Engineer: The target is a TIGR03089 family protein from Arthrobacter.

Target sequence: MNTTASGALLSGLRTRQATSPALIWYGGSGERIELSGKVLDNWVAKTSNFLVDELDAEPGLRLRLDLPVHWKTLVWVLAAWQTGCTVVLGSPAESGPADVTVSAAMDGAAAAGGAGTVVAVALGALELSFPADLPAGVVDYAAEVRSYADTYLEEDRPDAGQTALEAAGATRARTLRGTVSYATLGELLGTGGNPGEVLLATGTDLPQVLEGAVAAWAAGGAVVLAGADVEPDEKVLASERVTKRLEA

Starting minibinder: MITEENREILREAAENNSTVRLRTEDDFDGTVTIPKSASDDGDAEEIYERLIYASADDDEEPELEIVD

This is the structural model for those sequences.
């Protein structure tokens, strides 16, 4: 059985952590969502099938993620890597052209993302469709993704030298910065965190969050992720048994 | 297929704009507020589909609880 490095990480979530918490999300208004490794992998599989079947994703497709730090953002990144896409972070001016642009905000900037396909993402866990009228041609992720299979059969892989990430801007990430190949991504997944680690990931530095999260999952650990406007207090840290935070 | 118990919980939550906790055996555990506007035209079955969407697995009967 042949797998990519990202496929190996997801297999670990689905098997070794299937019934253990993998991702705990704290949103505004008291929202708390806990996903086991199995449930996280199901979301990633559905999103991967959506990418391939609806958006014609294949290795090298440039996928701009105009999304804040959010549990659905991590799902999209993992799905993009599972399907061999290049994840592009940054505004159109910073990141250049993309084949697909994914956004949670349908203001004029997102809708004017060039000649490529635009995907609208409703961030609320229970939104069955995007909560606003969408321009013609914009794909509604919430409305479409739930119909896709929760098992992804990996058939094609990116070459090791293909780009996994292009992240414009400053970041505290050590490895997930600038232009990152699939080879470099594979090395990062091999250096994992500590077994049993529970990482608290806060802030708006998505590359740093991603780097911490994949290291935690590679080691069989969990991630507590908080929205930009959420400040987990000591009670949350204790109840979630947090063992590590991202560097400030 | 929604059970009668869960149907009544959802109807009450929608009418009162209450927070509902959803738990499944696949180890999903989430809390969300059910908006009152959904109850005006709402179908308990549609609200139920909203709740199980987040679990990414609709083969299991969730445990629902209204929380304060």
């Amino acid at each position: 059985m042949n797998t990519t490095a990202s496929g190996a990480l997801l297999s670990g979530l689905r098997t070794r952590q299937a019934t253990s918490p993998a991702l705990i999300w704290y949103g505004g208004s008291g929202e708390r969502i806990e996903l086991s490794g199995k449930v996280l992998d199901n979301w990633v599989a559905k999103t991967s099938n959506f990418l391939v079947d609806e958006l014609d994703a294949e290795p090298g497709l440039r996928l701009r993620l105009d999304l804040p730090v959010h549990w659905k953002t991590l799902v999209w990144v993992l799905a993009a890597w599972q399907t061999g896409c290049t994840v592009v972070l940054g505004s159109p001016a910073e990141s250049g052209p993309a084949d697909v642009t994914v956004s949670a905000a349908m203001d004029g900037a997102a809708a004017a993302g060039g000649a490529g396909t635009v995907v609208a993402v409703a961030l609320g866990a229970l939104e069955l469709s995007f909560p606003a009228d969408l321009p013609a041609g914009v794909v509604d992720y919430a409305a479409e993704v739930r119909s896709y299979a929760d098992t992804y059969l990996e058939e094609d892989r990116p070459d090791a030298g293909q780009t996994a990430l292009e992240a414009a801007g400053a970041t505290r990430a050590r490895t997930l910065r600038g232009t990152v190949s699939y080879a470099t991504l594979g090395e990062l997944l091999g250096t994992g965190g500590n077994p049993g680690e529970v990482l608290l990931a806060t802030g708006t530095d998505l590359p740093q969050v991603l780097e911490g999260a994949v290291a935690a999952w590679a080691a069989g650990g969990a991630v507590v992720l908080a929205g930009a406007d959420v400040e987990p207090d000591e009670k949350v840290l204790a109840s979630e048994r947090v063992t590590k935070r991202l560097e400030a | 297929m929604i059970t009668e118990e869960n149907r009544e919980i959802l109807r009450e939550a929608a009418e009162n704009n209450s927070t509902v906790r959803l738990r499944t055996e696949d180890d999903f555990d989430g809390t969300v507020t059910i908006p009152k506007s959904a109850s005006d035209d709402g179908d308990a079955e549609e609200i139920y589909e909203r709740l199980i969407y987040a679990s990414a697995d609709d083969d299991e009967e969730p445990e629902l609880e209204i929380v304060d």

Analyst: Every structure and effect here is predicted, and none comes from a binding measurement.

Engineer: What happens when the binder takes p.Val32Tyr and p.Ala56Met together?

Analyst: Predicted affinity increases greatly, and this becomes the running best. On the binder's second strand, Val32 rests against target Leu126, while the larger tyrosine also reaches target Ile33. In a binder loop, Ala56 touches target Trp43, and methionine extends that contact to target Lys46. Both probably bury more nonpolar surface, but the step cannot divide the credit.

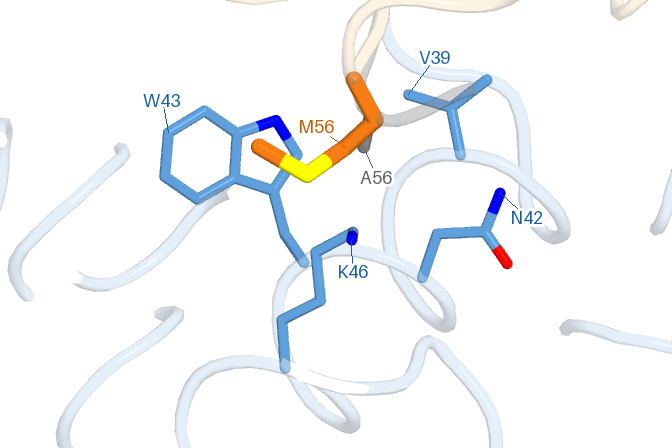
The p.Ala56Met change, old side chain gray and new orange, with target Val39, Asn42, Trp43 and Lys46 in blue. These views use one predicted model apiece and draw its polar contacts as dashes; a bond that most other predictions lack is treated as absent in the text.

Engineer: With those kept, what does p.Thr31Asp do on the second strand?

Analyst: Predicted affinity increases, so Asp31 joins the running best. Threonine pairs its backbone with target Arg32. Aspartate instead forms a salt bridge to that arginine and pairs its backbone with target Glu34, despite their like charges. The pose shifts: binder Phe28 gains target Thr19, Pro21 and Glu34, while binder Asp26 releases target Ser36 and Lys38. The benefit may come from both the charge pairing and the new strand alignment.

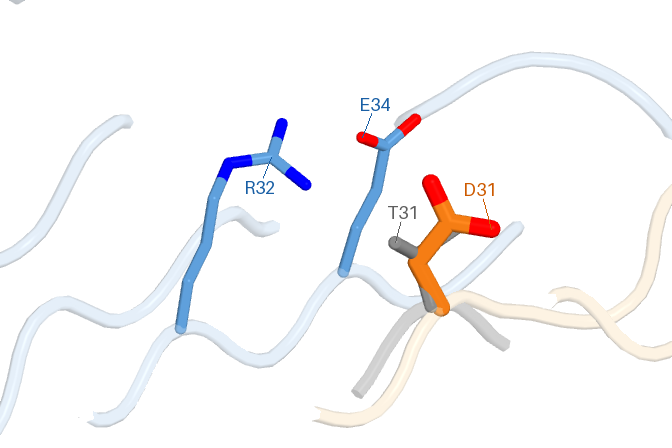
The p.Thr31Asp change near target Arg32 and Glu34, with the old binder laid onto the new pose.

Engineer: How about p.Glu49Asn, in the second helix, with p.Met56Leu?

Analyst: Predicted affinity decreases sharply, and neither is kept. Binder Glu49 lies against target Leu128, which the shorter asparagine only grazes. In the running best, Met56 contacts target Asn42, Trp43, Lys46 and Arg146, and its backbone hydrogen-bonds to that Asn42. Leucine retains just the tryptophan and lysine. Either loss could contribute.

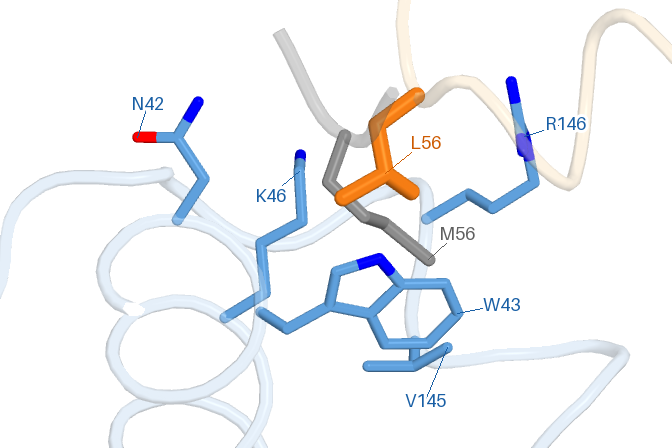
The p.Met56Leu change among target Asn42, Trp43, Lys46, Val145 and Arg146.

Engineer: And if p.Glu49Asn comes with p.Asp27Gly?

Analyst: That pair decreases predicted affinity, so the running best stands. Binder Asn49 again hardly reaches target Leu128. On the strand, glycine gives up Asp27's contact with target Thr19 and pairs its backbone with target Ser36. The binder shifts, restoring its Asp26 contacts but pulling its Phe28 off target Thr19, Pro21 and Glu34. Neither change can be blamed alone.

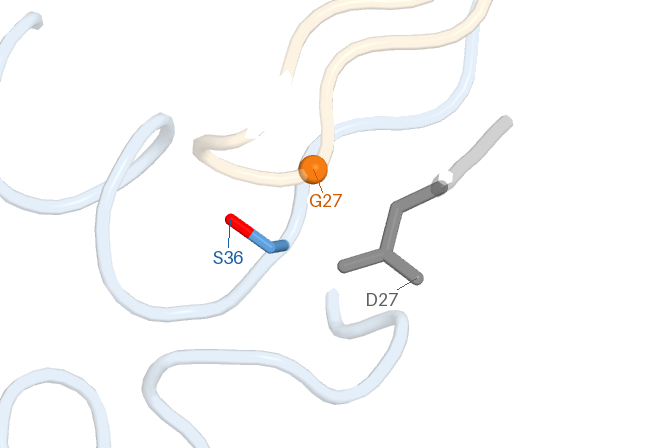
The p.Asp27Gly change beside target Ser36, with the old binder overlaid on the new pose.

Engineer: What does p.Met56His do by itself?

Analyst: It brings a large decrease in predicted affinity and is dropped. Histidine holds no lasting target contact, and the neighboring salt bridges from binder Asp57 to target Lys38 and binder Asp58 to target Lys46 disappear. A rigid, polar ring seems a poor substitute for a flexible, nonpolar chain here.

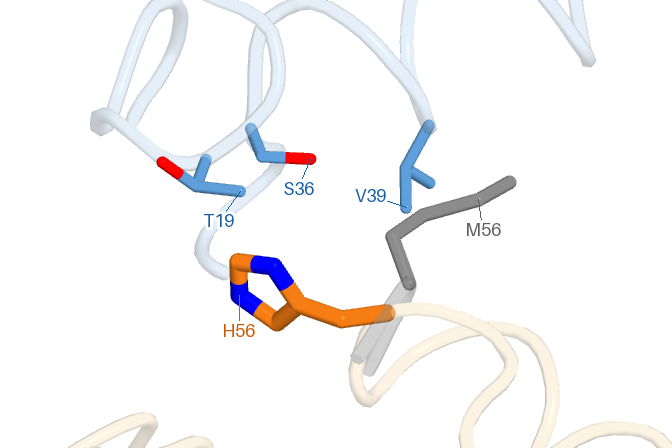
The p.Met56His change with target Thr19, Ser36 and Val39, the old binder superposed on the new pose.

Engineer: Where do p.Tyr32Phe and p.Leu51Ala lead?

Analyst: To a steep decrease in predicted affinity, so both are left behind. Binder Tyr32 sits against target Ile33 and Leu35, while Leu51, in the binder's second helix, only brushes target Leu126. The changes remove a hydroxyl and shorten a nonpolar side chain, but the variant cannot be placed reliably on the target, so contacts cannot explain the result.

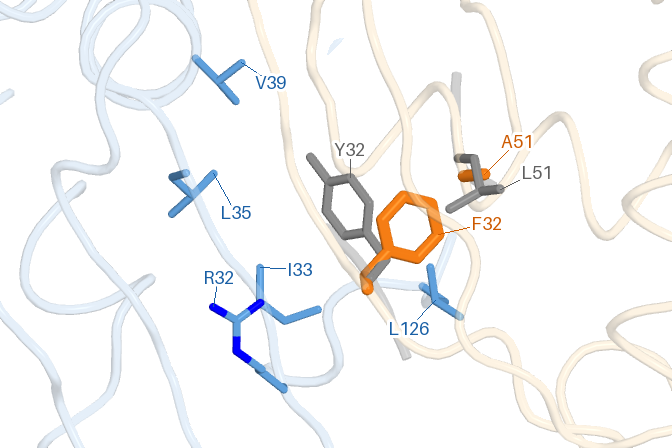
The p.Tyr32Phe and p.Leu51Ala changes with target Arg32, Ile33, Leu35, Val39 and Leu126.

Engineer: What about p.Arg50Ala with p.Met56Leu?

Analyst: Predicted affinity decreases greatly, and the running best stays. From the second helix, binder Arg50 lies along target Leu126 and Leu128, hydrogen-bonds to the former's backbone and forms a salt bridge with target Glu127. Alanine lacks that reach and charge, and makes only glancing contacts. The pose moves, leaving binder Leu56 just skimming target Val39. The arginine's share of the loss is not isolated.

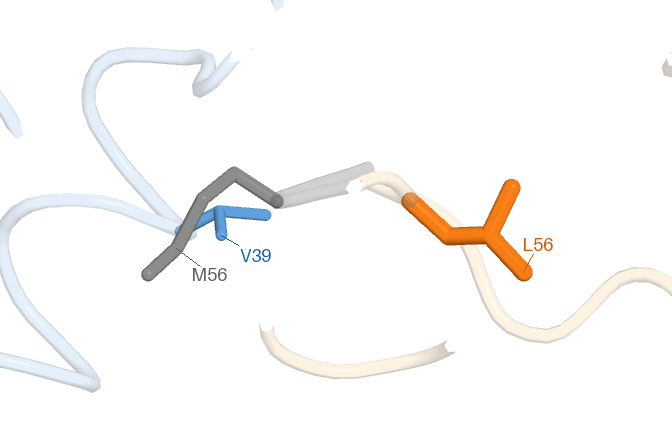
The p.Met56Leu change near target Val39, with the old binder laid onto the new pose.

Engineer: What is the effect of p.Met56Leu alone?

Analyst: A large decrease in predicted affinity, so methionine remains. Leucine still touches target Asn42, Trp43 and Lys46, but loses target Arg146 and the backbone hydrogen bond to the asparagine. The pose shifts, and binder Phe28 leaves target Thr19, Pro21 and Glu34. Both side chains are nonpolar, which suggests that methionine's longer, unbranched shape matters.

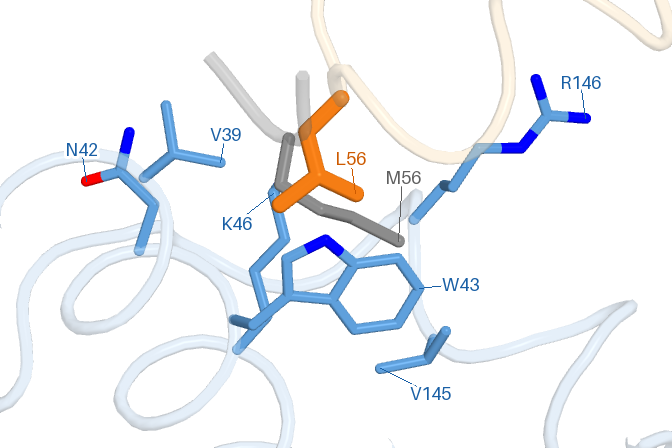
The p.Met56Leu change with target Val39, Asn42, Trp43, Lys46, Val145 and Arg146.

Engineer: Back on the strand, how does p.Phe28Val fare?

Analyst: Predicted affinity decreases steeply, and the change is discarded. The phenylalanine spans target Thr19, Pro21, Glu34 and Ser36. Valine loses the proline and scarcely meets the others, probably because it is too small to cover this patch.

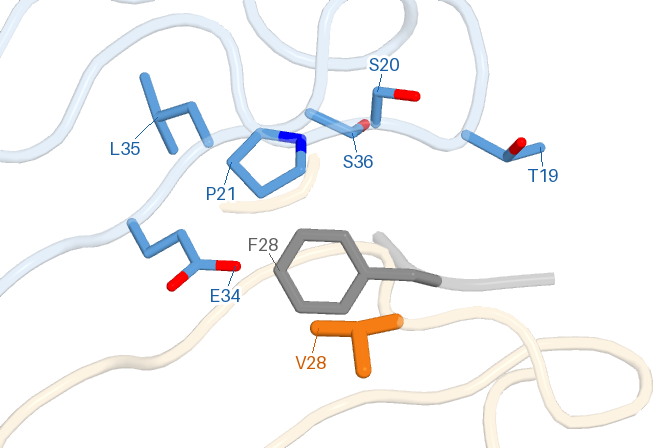
The p.Phe28Val change facing target Thr19, Pro21, Glu34 and Ser36.

Engineer: And p.Ala54Leu in the second helix?

Analyst: Here predicted affinity decreases, so alanine stays. Both residues hydrogen-bond through their backbone to target Trp43, and leucine adds contact with target Ile33, Leu35, Trp71 and Leu126. However, binder Asp31 loses its salt bridge, and hydrogen bonds from binder Thr33 to target Arg32 and binder Ile52 to target Arg146 go too. The added bulk may disturb more than it contributes.

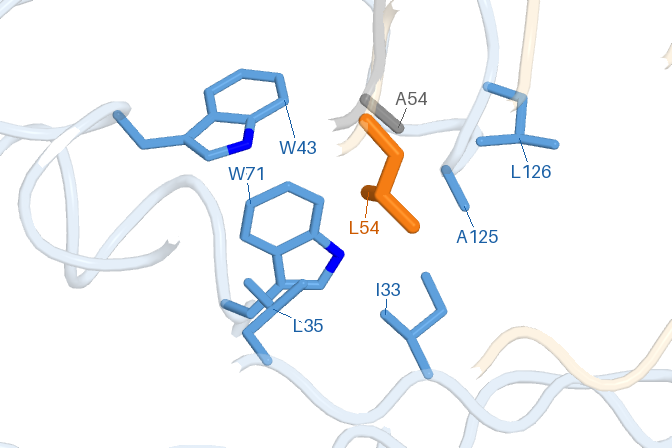
The p.Ala54Leu change among target Ile33, Leu35, Trp43, Trp71 and Leu126.

Engineer: What follows from p.Asp29Thr?

Analyst: A decrease in predicted affinity, leaving the running best as it is. Binder Asp29 pairs its strand backbone with target Ser36 and touches target Val39. Threonine pairs with target Glu34 instead, as this position does in the starting design, and binder Phe28 loses its patch. Although threonine generally suits strands, this step appears to return the binder toward its earlier alignment.

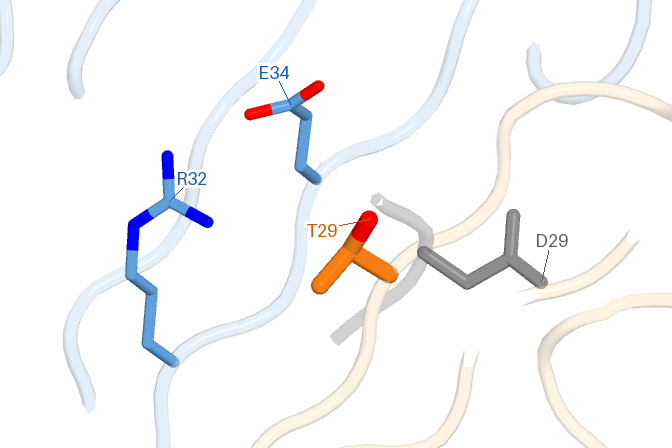
The p.Asp29Thr change near target Arg32 and Glu34, with the old binder overlaid on the new pose.

Engineer: How does p.Asp31Val compare with the running best?

Analyst: Predicted affinity decreases sharply, and aspartate is retained. Uncharged valine cannot form the salt bridge to target Arg32, and its backbone pairs with that arginine rather than target Glu34, as threonine's does. Binder Phe28 again leaves its patch. Together, these variants suggest that the negative charge helps set the strand's alignment.

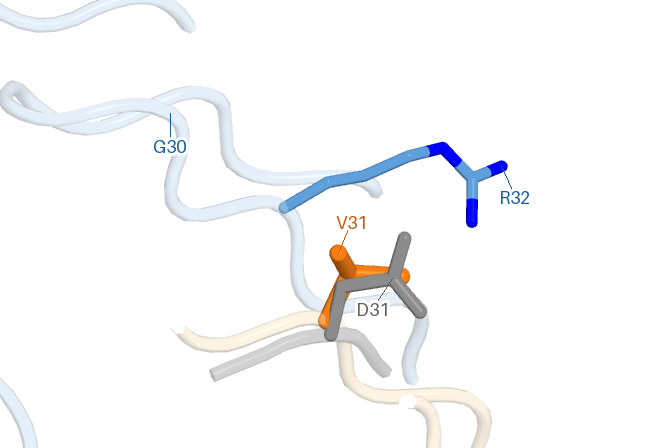
The p.Asp31Val change beside target Gly30 and Arg32, the old binder superposed on the new pose.

Engineer: What if p.Asp29Thr and p.Ala54Leu are combined?

Analyst: The decrease in predicted affinity is large, and neither carries forward. This time binder Thr29 keeps aspartate's contacts, so threonine does not always realign the strand. Binder Leu54 reaches target Ile33, Leu35 and Trp71, while the same hydrogen bonds from binder Thr33 and Ile52 are lost again. That fits crowding by leucine, though the contacts leave threonine's role unexplained.

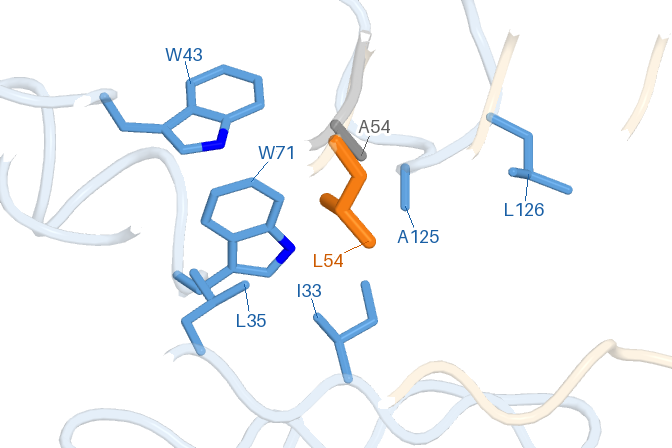
The p.Ala54Leu change with target Ile33, Leu35, Trp43 and Trp71.

Engineer: And p.Asp26Asn alongside p.Met56Leu?

Analyst: Predicted affinity decreases greatly, so both are set aside. In the running best, loop residue Asp26 has no stable target contact, and asparagine only grazes target Ser36 and Val39. Binder Leu56 lacks the contact with target Arg146 and the hydrogen bond to target Asn42, and the pose shifts. Leucine alone causes a large loss, so asparagine's effect is unclear.

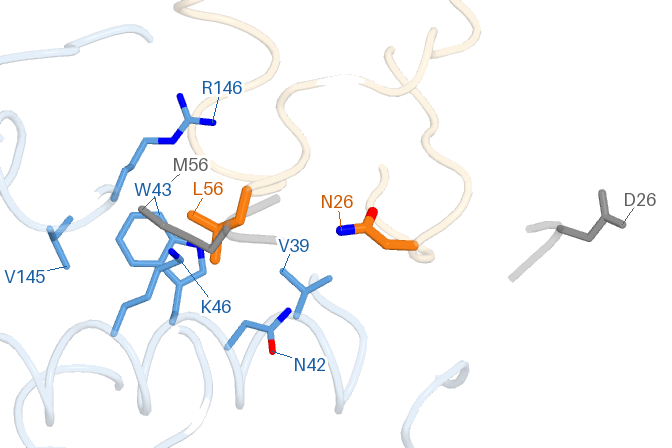
The p.Met56Leu and p.Asp26Asn changes with target Val39, Asn42, Trp43, Lys46 and Arg146.

Engineer: What does p.Gly30Asn do within the strand?

Analyst: It decreases predicted affinity by a wide margin, and glycine stays. Binder Gly30 lightly touches target Glu34, whereas asparagine contacts target Ile33 and Glu34 and hydrogen-bonds to target Arg32 and the glutamate's backbone. But the binder moves, taking its Asp27 off target Thr19 and its Phe28 off target Thr19 and Pro21. Making room for this side chain may cost more than its contacts repay.

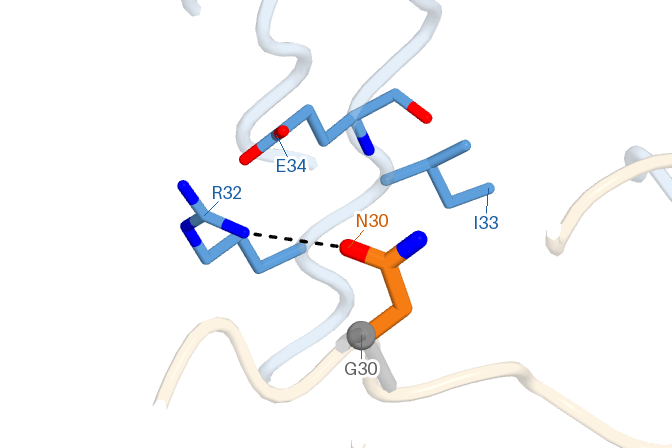
The p.Gly30Asn change by target Arg32, Ile33 and Glu34, with the old binder laid onto the new pose.

Engineer: How about p.Phe28Leu?

Analyst: Predicted affinity decreases sharply, so phenylalanine remains. Leucine touches target Pro21 and makes a backbone hydrogen bond to target Ser36, but no longer covers target Thr19 or Glu34. As with valine, a smaller aliphatic group seems unable to replace the broad ring.

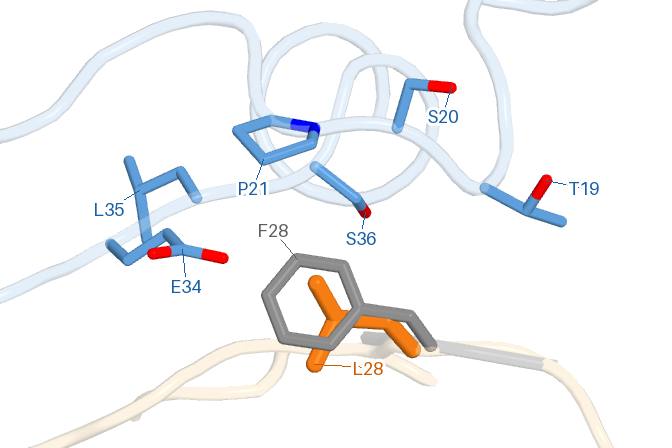
The p.Phe28Leu change facing target Thr19, Pro21, Glu34 and Ser36.

Engineer: What comes of p.Asn16Arg with p.Met56Leu?

Analyst: Predicted affinity decreases, and neither is adopted. Position 16, in the binder's first helix, makes no persistent target contact with either residue. Binder Leu56 keeps methionine's packing partners this time, including target Arg146, but still lacks the backbone hydrogen bond to target Asn42. The contacts do not establish why arginine accompanies a milder loss than leucine gives alone.

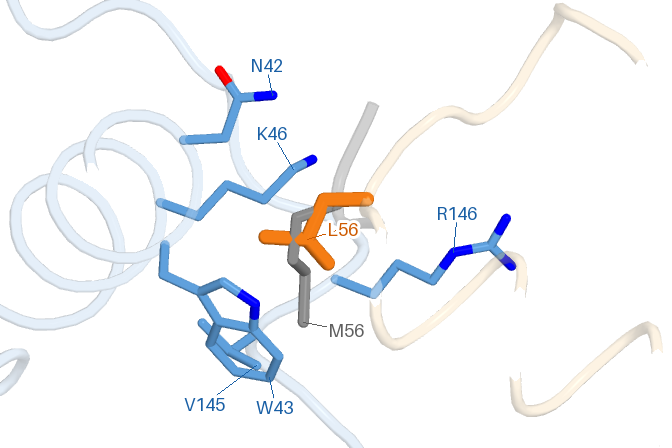
The p.Met56Leu change amid target Asn42, Trp43, Lys46, Val145 and Arg146.

Engineer: Which design is best overall?

Analyst: The one carrying p.Thr31Asp, p.Val32Tyr and p.Ala56Met. Its predicted affinity increases greatly over the start, and its interface is modelled with confidence.

Final sequence: MITEENREILREAAENNSTVRLRTEDDFDGDYTIPKSASDDGDAEEIYERLIYASMDDDEEPELEIVD

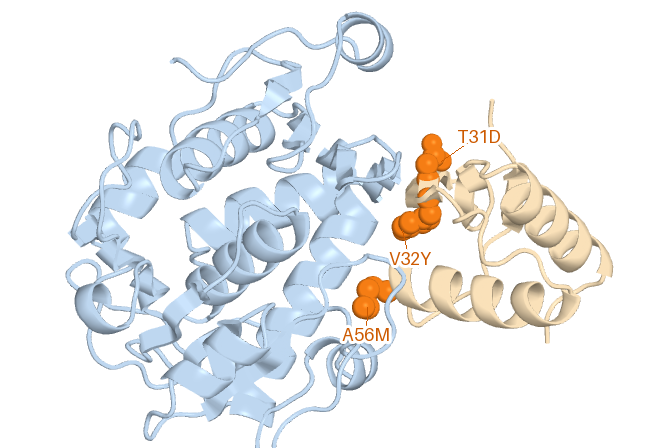
The whole final complex, target pale blue and binder pale orange, with the side chains that differ from the start as orange spheres.

Engineer: So what does this target want from a binder?

Analyst: The predictions favor a binder strand paired with the target's Arg32 to Ser36 stretch. On that binder strand, they favor aromatic Phe28 over target Thr19 and Pro21, aspartate at 29, glycine at 30 and acidic Asp31 beside target Arg32. Binder Tyr32 covers target Ile33 and Leu35, though its contribution is never isolated.

Beyond the strand, they favor a small alanine at binder position 54 and a long, flexible methionine at 56, against target Asn42, Trp43, Lys46 and Arg146. The modelled interface also uses binder Arg50 at target Leu126 to Leu128, binder Tyr53 at target Trp43, and acidic binder Asp57 and Asp58 at target Lys38, Lys46 and Arg146, although none of these is changed alone.

On the binder, the predictions disfavor valine or leucine at 28, threonine at 29, asparagine at 30, losing the charge at 31, leucine at 54, and leucine or histidine at 56. Extra local contacts tend not to raise predicted affinity when they displace the strand or cost hydrogen bonds elsewhere in this best design.